# Minibinder variants against a cyanophage gp18 domain protein

The target is the cyanophage baseplate Pam3 plug gp18 domain-containing protein.

Target sequence: MDYITIAVPDMNDSFSRVVLNGTAYLMRFTWNDTAQRWMWGLYTTDRTAIIEGVKVVPSFPINLPYGHLELPAGAFGAISELEAVGRQDFLNGNAQFVFMAAQQ

Starting binder sequence: SNLQKLEPKQLRGLIRYAANFLKFYSGPEYADASKSFFKIMKVNGVSDEKIEETIKSAPPEKREEVRKLWEEVKAE

This is the structural model for those sequences.
């Protein structure tokens, strides 16, 4: 199983192109300042939403309830020992967003 | 390849992720992902005590299966 670190841009809202299991996607990270949390989404390269508005919970498989969607096979999440992933925590290295592919 | 040495805070975060995965995940990736977590933990020198605590996060009915996956990783 492959395990990759995905860069989270230092922006309040961003789309970044990523390749997961050989397919290109746009990954969205949005900082919800009111709730003080990051939100995650995945889109096709033409910006059609596959999933959006998912809370980034530290060290939790955030795609867990969405097995019926056309997500790449694997697990997404923020690896962190923190109680919450703050605005600067990807930049300062206290959290790392990862994808763990399901295949060998 | 993701089988690498981790900084202590990254490793603690991974152990937390693994525990939550073992507790709540029920998809087809369960066994393969569980072994991947255990391989990373082994490479990073995680103690048998911490591994057992992580296995205990799994539902009671899955613990024997998860423990067997750890034994497979140890044998490699």
């Amino acid at each position: 199983m492959d395990y990759i670190t995905i860069a989270v841009p230092d922006m309040n809202d961003s789309f970044s192109r990523v390749v997961l299991n050989g397919t290109a996607y746009l990954m969205r990270f949005t900082w919800n300042d009111t709730a003080q949390r990051w939100m995650w989404g995945l889109y096709t390269t033409d910006r059609t939403a596959i999933i959006e508005g998912v809370k980034v919970v530290p060290s939790f498989p955030i795609n867990l309830p969405y097995g019926h969607l056309e997500l790449p096979a694997g697990a997404f999440g923020a690896i962190s020992e923190l109680e919450a992933v703050g605005r600067q925590d990807f930049l300062n290295g206290n959290a790392q967003f990862v994808f763990m592919a399901a295949q060998q | 390849s993701n089988l690498q040495k981790l900084e202590p805070k990254q490793l603690r975060g991974l152990i937390r992720y693994a525990a939550n995965f073992l507790k709540f995940y029920s998809g087809p990736e369960y066994a393969d992902a569980s072994k991947s977590f255990f391989k990373i933990m082994k490479v990073n020198g995680v103690s048998d005590e911490k591994i057992e605590e992580t296995i205990k996060s799994a539902p009671p009915e899955k613990r024997e299966e998860v423990r067997k996956l750890w034994e497979e990783v140890k044998a490699e």

All structures and outcomes described here are computed predictions, not measurements.

## The N-terminal loop and the helix faces

Candidate 1 carries E7->T. Under this edit, the interface is predicted to be neither stronger nor weaker than in the starting design, which remains the template (the best design so far). Position 7 lies in the binder's N-terminal loop, where neither glutamate nor threonine keeps a contact with the target. Elsewhere, binder K39 picks up target Q103 and binder Q10 releases target Q96.

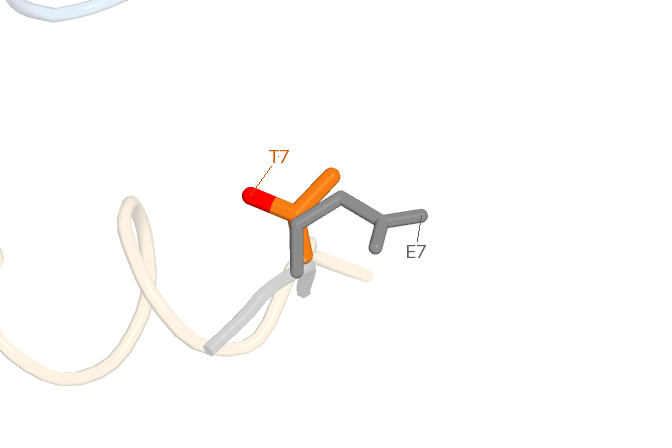
E7->T, with the old side chain in gray and the new one in orange; target residues, blue in close-ups, are too distant to appear here. Here and below, any dashes link polar atoms that lie close in one sampled model; the text counts only contacts that most of the models share.

Candidate 2 carries D32->W, and the takeaway is that predicted binding holds steady. In helix 2 of the binder, aspartate only grazes target A102, whereas tryptophan lies against target Q103 and Q104. These polar residues end the target chain and may be too mobile to reward extra packing. The edit is not kept.

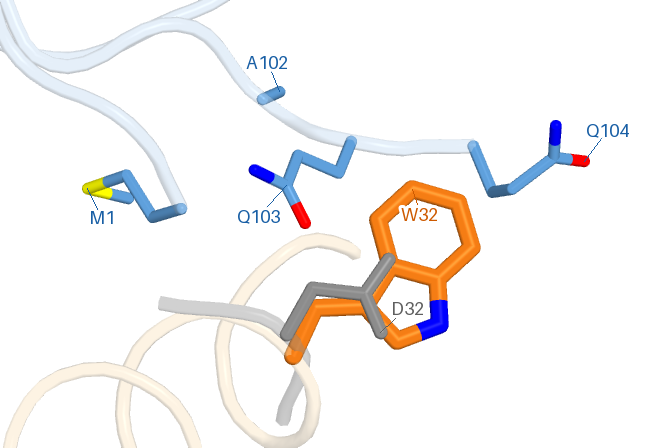
D32->W beside target M1, A102, Q103 and Q104.

In candidate 3, G13->F within helix 1 is predicted to strongly disfavor binding. The backbone of binder G13 hydrogen-bonds to target S59, but with phenylalanine the binder cannot be placed reliably on the target. The helix probably approaches too closely here to leave room for a ring, and the template keeps glycine.

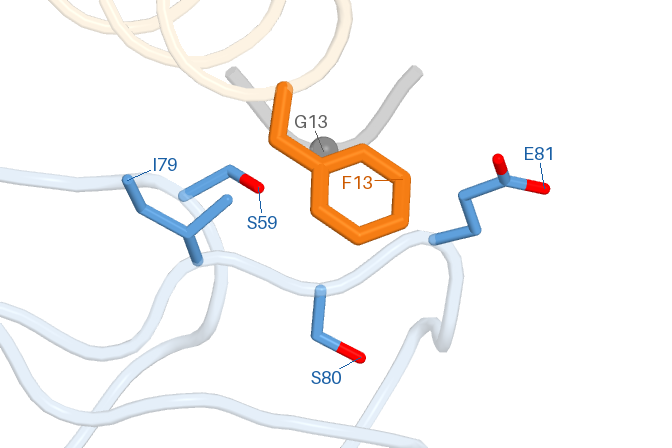
G13->F with target S59, I79, S80 and E81.

## Helix 2 and the middle of helix 1

After A33->V + K39->R, candidate 4 shows a large gain in predicted affinity over the template. Both edits lie in helix 2. Binder A33 only brushes target M1, while V33 rests against target M100, a hydrophobic partner. Binder K39 has no lasting contact, while R39 lies along target D2 and forms a salt bridge with it. Added nonpolar packing and charge pairing could each help, and this comparison cannot separate them. The candidate becomes the template.

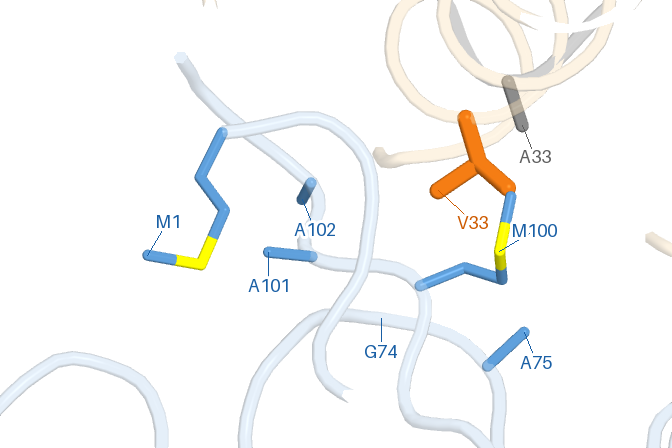
A33->V among target M1, G74, A75 and M100 to A102.

Candidate 5 modifies the binder through V33->F, and its predicted affinity falls. The ring reaches target M1, G74, A75, A101 and A102 but gives up valine's contact with target M100. A compact side chain seems to fit this spot better than a larger one that touches more residues. V33 stays.

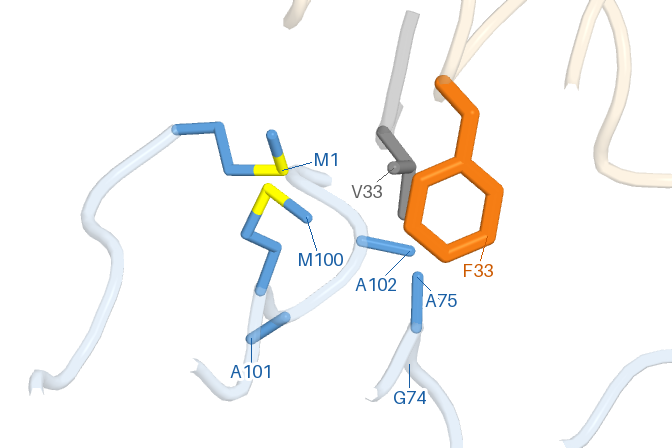
V33->F among target M1, G74, A75 and M100 to A102.

Under L3->H + G13->Q, the modelled interface of candidate 6 becomes much weaker. In the binder's loop, histidine loses the contact that leucine makes with target D2. Glutamine presses against target I79, S80 and E81, while the backbone hydrogen bond from position 13 to target S59 disappears and binder L14 leaves target I79. Crowding at position 13 would agree with candidate 3, although the loop edit may contribute. Neither edit is kept.

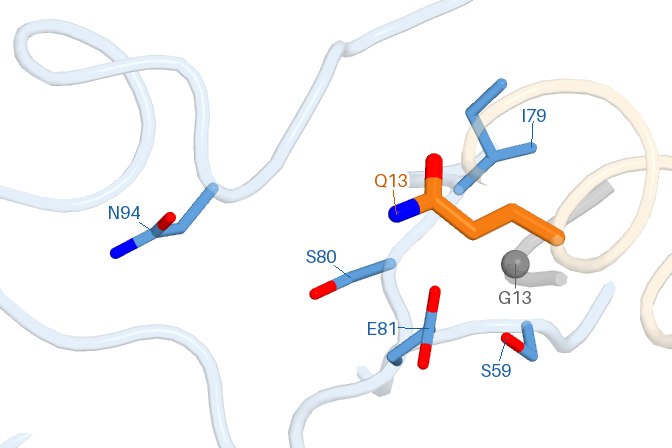
G13->Q with target S59, I79, S80, E81 and N94.

For candidate 7, E29->L + D32->V, the takeaway is that predicted binding deteriorates. Binder E29 hydrogen-bonds to the backbone of target G74; leucine touches target A73, G74 and A102, but its side chain cannot form that bond. Valine at position 32 meets target A102 as aspartate does. The missing hydrogen bond or the removal of two acidic groups from helix 2 may be responsible, and both edits are dropped.

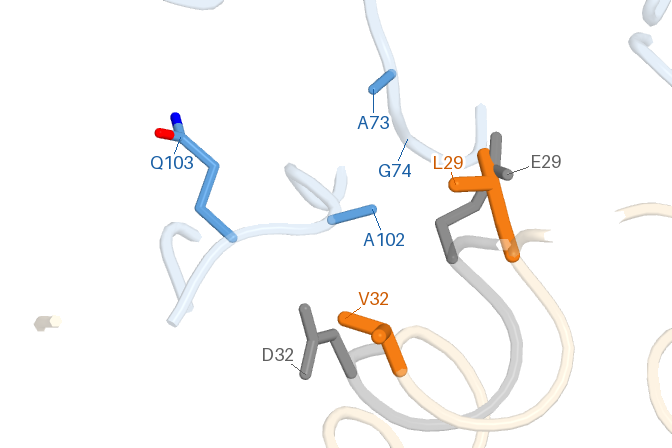
E29->L + D32->V near target A73, G74, A102 and Q103.

In candidate 8, D32->E within helix 2 is predicted to disfavor binding. Both side chains are acidic and both contact target A102, so the local contacts do not explain the result. The cost may be indirect, since binder V33 loses target M100 and binder Y25 loses a hydrogen bond to target N63. D32 stays.

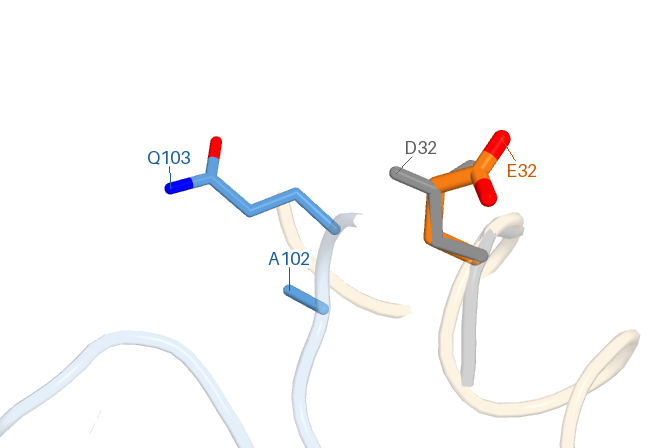
D32->E beside target A102 and Q103.

After L14->Y + Y17->T, candidate 9 shows a large loss in predicted affinity relative to the template. Binder Y17 spans target S59, F60, P61, G77 and M100 and hydrogen-bonds to the backbone of target F76 and G77. The much shorter threonine reaches only target F60 and I79. At position 14, tyrosine keeps leucine's contact with target I79 and adds M100. The binder shifts, and its G13 and R16 lose contacts with target S59. Redistributing bulk along helix 1 appears to unseat it, though neither edit can be blamed alone. The template is unchanged.

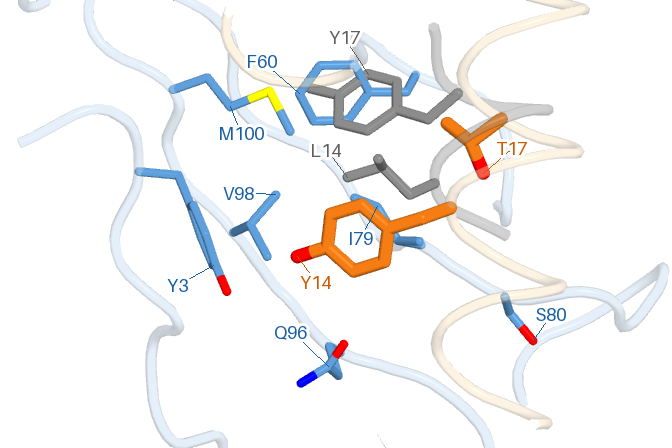
L14->Y + Y17->T with target residues including F60, I79, V98 and M100.

Candidate 10 modifies the binder through R39->K, and its computed affinity falls. Lysine gives up the salt bridge and packing with target D2 and only skims target Q103. This reversal isolates one edit of candidate 4 and shows that R39 contributes. Positive charge alone seems insufficient, perhaps because arginine's longer reach and broad guanidinium group pair more readily with the carboxylate. R39 stays.

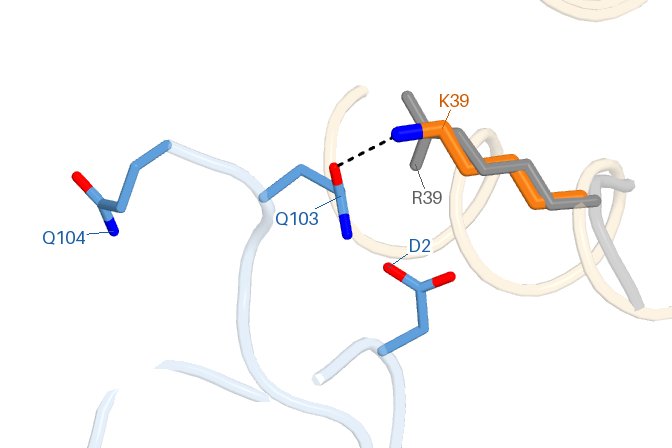
R39->K with target D2, Q103 and Q104.

## Helix 1 and the surrounding positions

Under R16->Y + E29->F, the interface of candidate 11 is predicted to become much weaker. Binder R16 hydrogen-bonds to the backbone of the target loop at S80, E81 and L82, whereas tyrosine retains only the packing against target S59. Phenylalanine at position 29 trades the hydrogen bond to target G74 for contact with target A73 and A102. Both edits remove bonds to the target backbone, a plausible cause of the loss, and neither is kept.

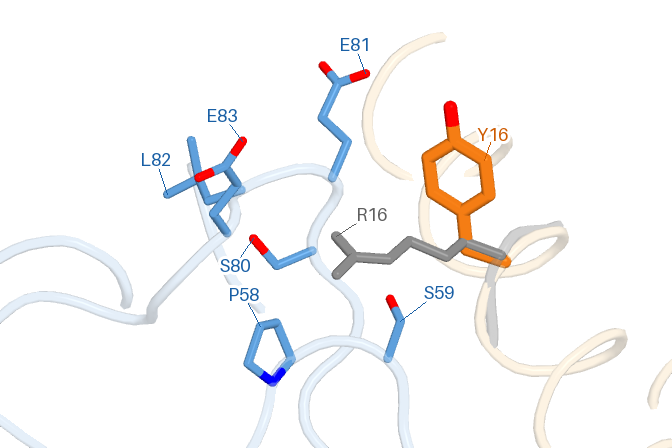
R16->Y beside target P58, S59 and S80 to E83.

For candidate 12, Y17->M, the takeaway is that predicted binding improves. Methionine forgoes tyrosine's hydrogen bonds to the backbone of target F76 and G77. It keeps contact with target S59, P61 and G77 and settles against target strand residues A75, F76, I79 and V98. A flexible, nonpolar chain may follow this largely hydrophobic surface better than a rigid ring, enough to outweigh the lost bonds. This candidate becomes the template, with V33 and R39 carried forward.

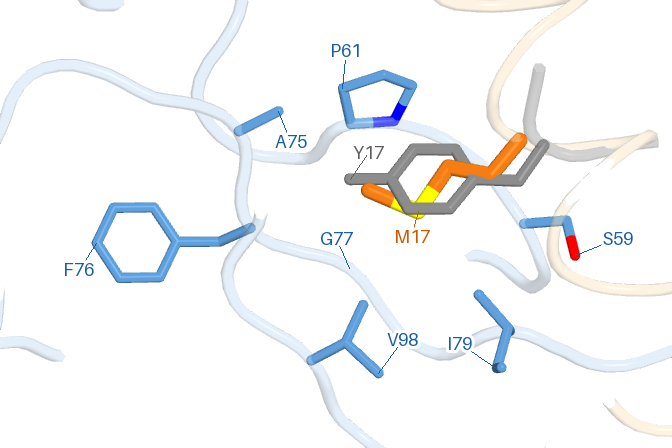
Y17->M among target S59, P61, A75 to G77, I79 and V98.

In candidate 13, L3->M within the N-terminal loop has a neutral influence on predicted binding. Leucine makes glancing contact with target D2, and methionine lies more fully against it. A nonpolar chain probably gains little from covering an acidic residue, and the template keeps L3.

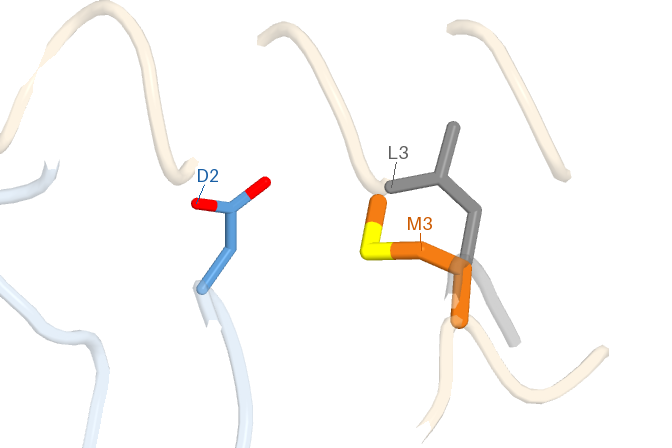
L3->M beside target D2.

After R16->F + Y25->F, candidate 14 shows a loss in predicted affinity relative to the template. Binder F16 still touches target S59 but lacks arginine's hydrogen bonds to the backbone of target S80 and L82. In the loop after helix 1, binder F25 loses tyrosine's contact with target L64. As in candidate 11, a ring seems a poor substitute for R16, although a second edit clouds both comparisons. Neither edit is kept.

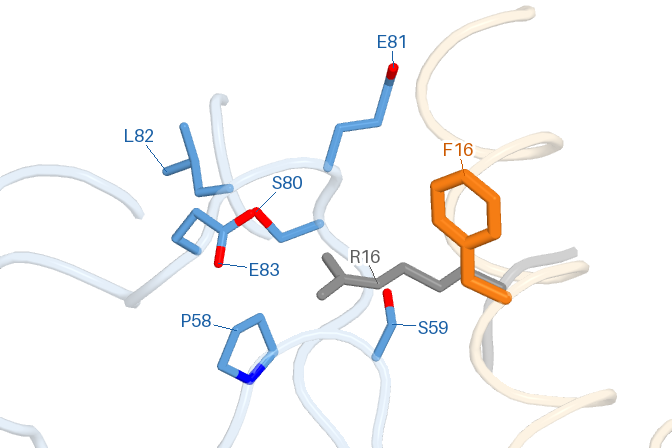
R16->F beside target P58, S59 and S80 to E83.

Candidate 15 modifies the binder through Q10->R + F37->L, and its predicted affinity falls. Binder Q10 scarcely reaches target I79 and Q96, while arginine lies against both and hydrogen-bonds to the backbone of target G93. At position 37 in helix 2, leucine contacts target M100 as phenylalanine does. However, binder L14 loses target I79, and binder M17 loses target A75 and F76. Looser central packing may outweigh the new contacts, whichever edit causes it. Both are dropped.

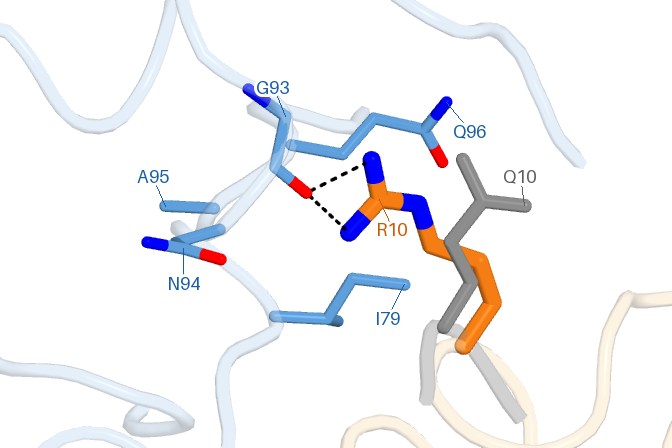
Q10->R with target I79 and G93 to Q96.

Under L14->I, the modelled interface of candidate 16 becomes much weaker. Both isomers contact target Y3 and I79. Elsewhere, binder R16 loses its hydrogen bond to target L82 and binder Q10 gains one to target Q96, so the contacts hardly account for so large a change. Isoleucine branches closer to the backbone, which may disturb how helix 1 sits. L14 stays.

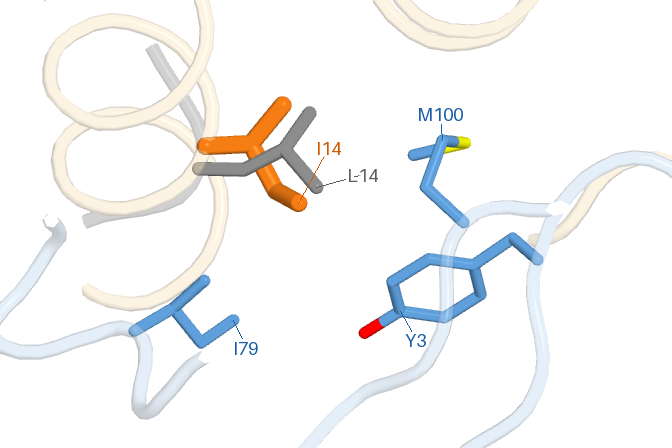
L14->I with target Y3, I79 and M100.

For candidate 17, R12->H + D32->L, the takeaway is that predicted binding holds steady. Histidine stays against target E81, with a hydrogen bond in place of arginine's salt bridge. Leucine extends the reach of position 32 from target A102 to Q103 and Q104. The two effects may be small or may cancel, and the template is unchanged.

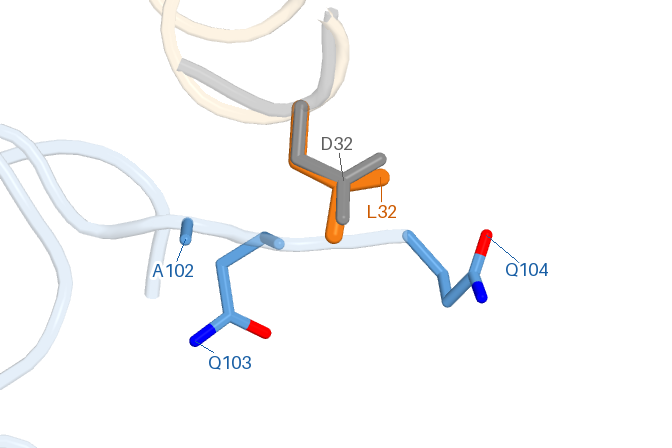
D32->L beside target A102, Q103 and Q104.

## The N-terminal loop beside target Y3

In candidate 18, Q4->M within the binder's loop has a neutral influence on predicted binding. Methionine keeps glutamine's contact with target Y3 and adds target T5, but binder L6 loses its contact with Y3. Packing seems to be redistributed with no net benefit, and Q4 stays.

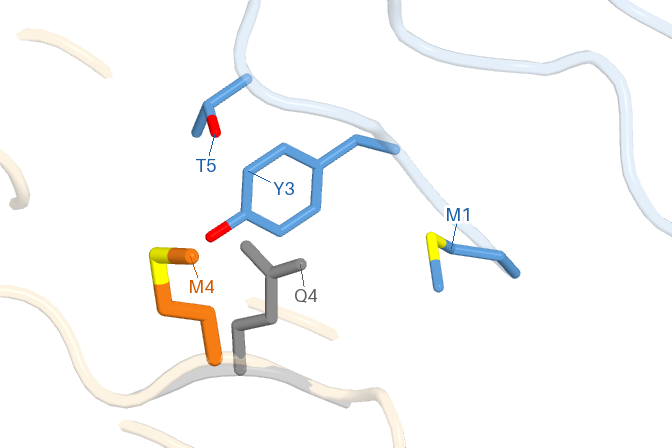
Q4->M with target M1, Y3 and T5.

After L6->W, candidate 19 shows a gain in predicted affinity over the template. Leucine touches only target Y3, whereas tryptophan lies against both target Y3 and I79 and hydrogen-bonds to Y3. Binder N2 also engages target Y3, as binder Q4 and L14 release it. The indole's broad face and polar NH appear well suited to bridging these two strand residues. The edit is kept.

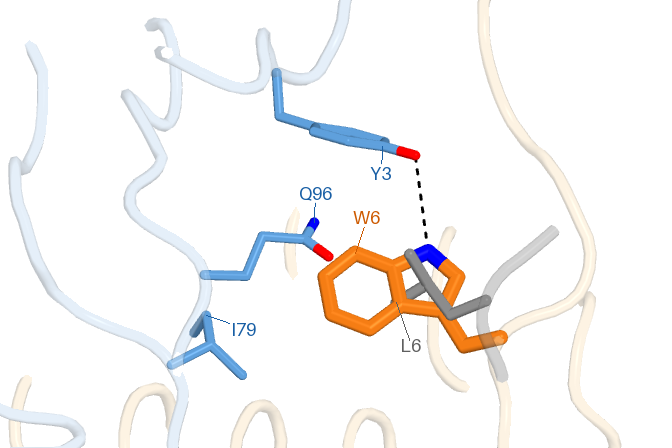
L6->W with target Y3, I79 and Q96.

## The interface as a whole

Candidate 19 is the best design overall. It carries L6->W + Y17->M + A33->V + K39->R, has a confidently modelled interface, and is predicted to bind far better than the starting design.

Final binder sequence: SNLQKWEPKQLRGLIRMAANFLKFYSGPEYADVSKSFFRIMKVNGVSDEKIEETIKSAPPEKREEVRKLWEEVKAE

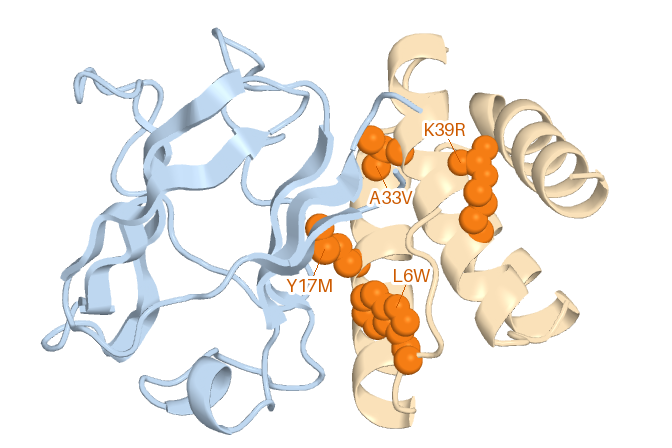
The final complex, with the target in pale blue, the binder in pale orange and the side chains that differ from the start as orange spheres.

The predictions favor a binder whose helix 1 sits close against target S59 to P61 and A75 to L82. On that helix, they favor glycine at 13 for close approach, leucine at 14 against target I79, and flexible, nonpolar methionine at 17. Arginine at 16 appears useful for bonding to the backbone of the target loop, though it is only replaced alongside other edits. Binder N20, F21 and F24 cover target F60, P61 and L64 and are not varied.

On either side of this helix, the predictions favor tryptophan at binder position 6 against target Y3 and I79, compact valine at 33 beside target M100, and arginine at 39 paired with target D2.

They disfavor bulk at binder position 13, isoleucine at 14, glutamate at 32, phenylalanine at 33 and lysine at 39, so even conservative edits can be costly. Paired edits that remove the hydrogen-bonding side chains at 16 or 29 also fare poorly. Extra packing against the target's chain ends from binder positions 3, 4 or 32 brings no predicted gain.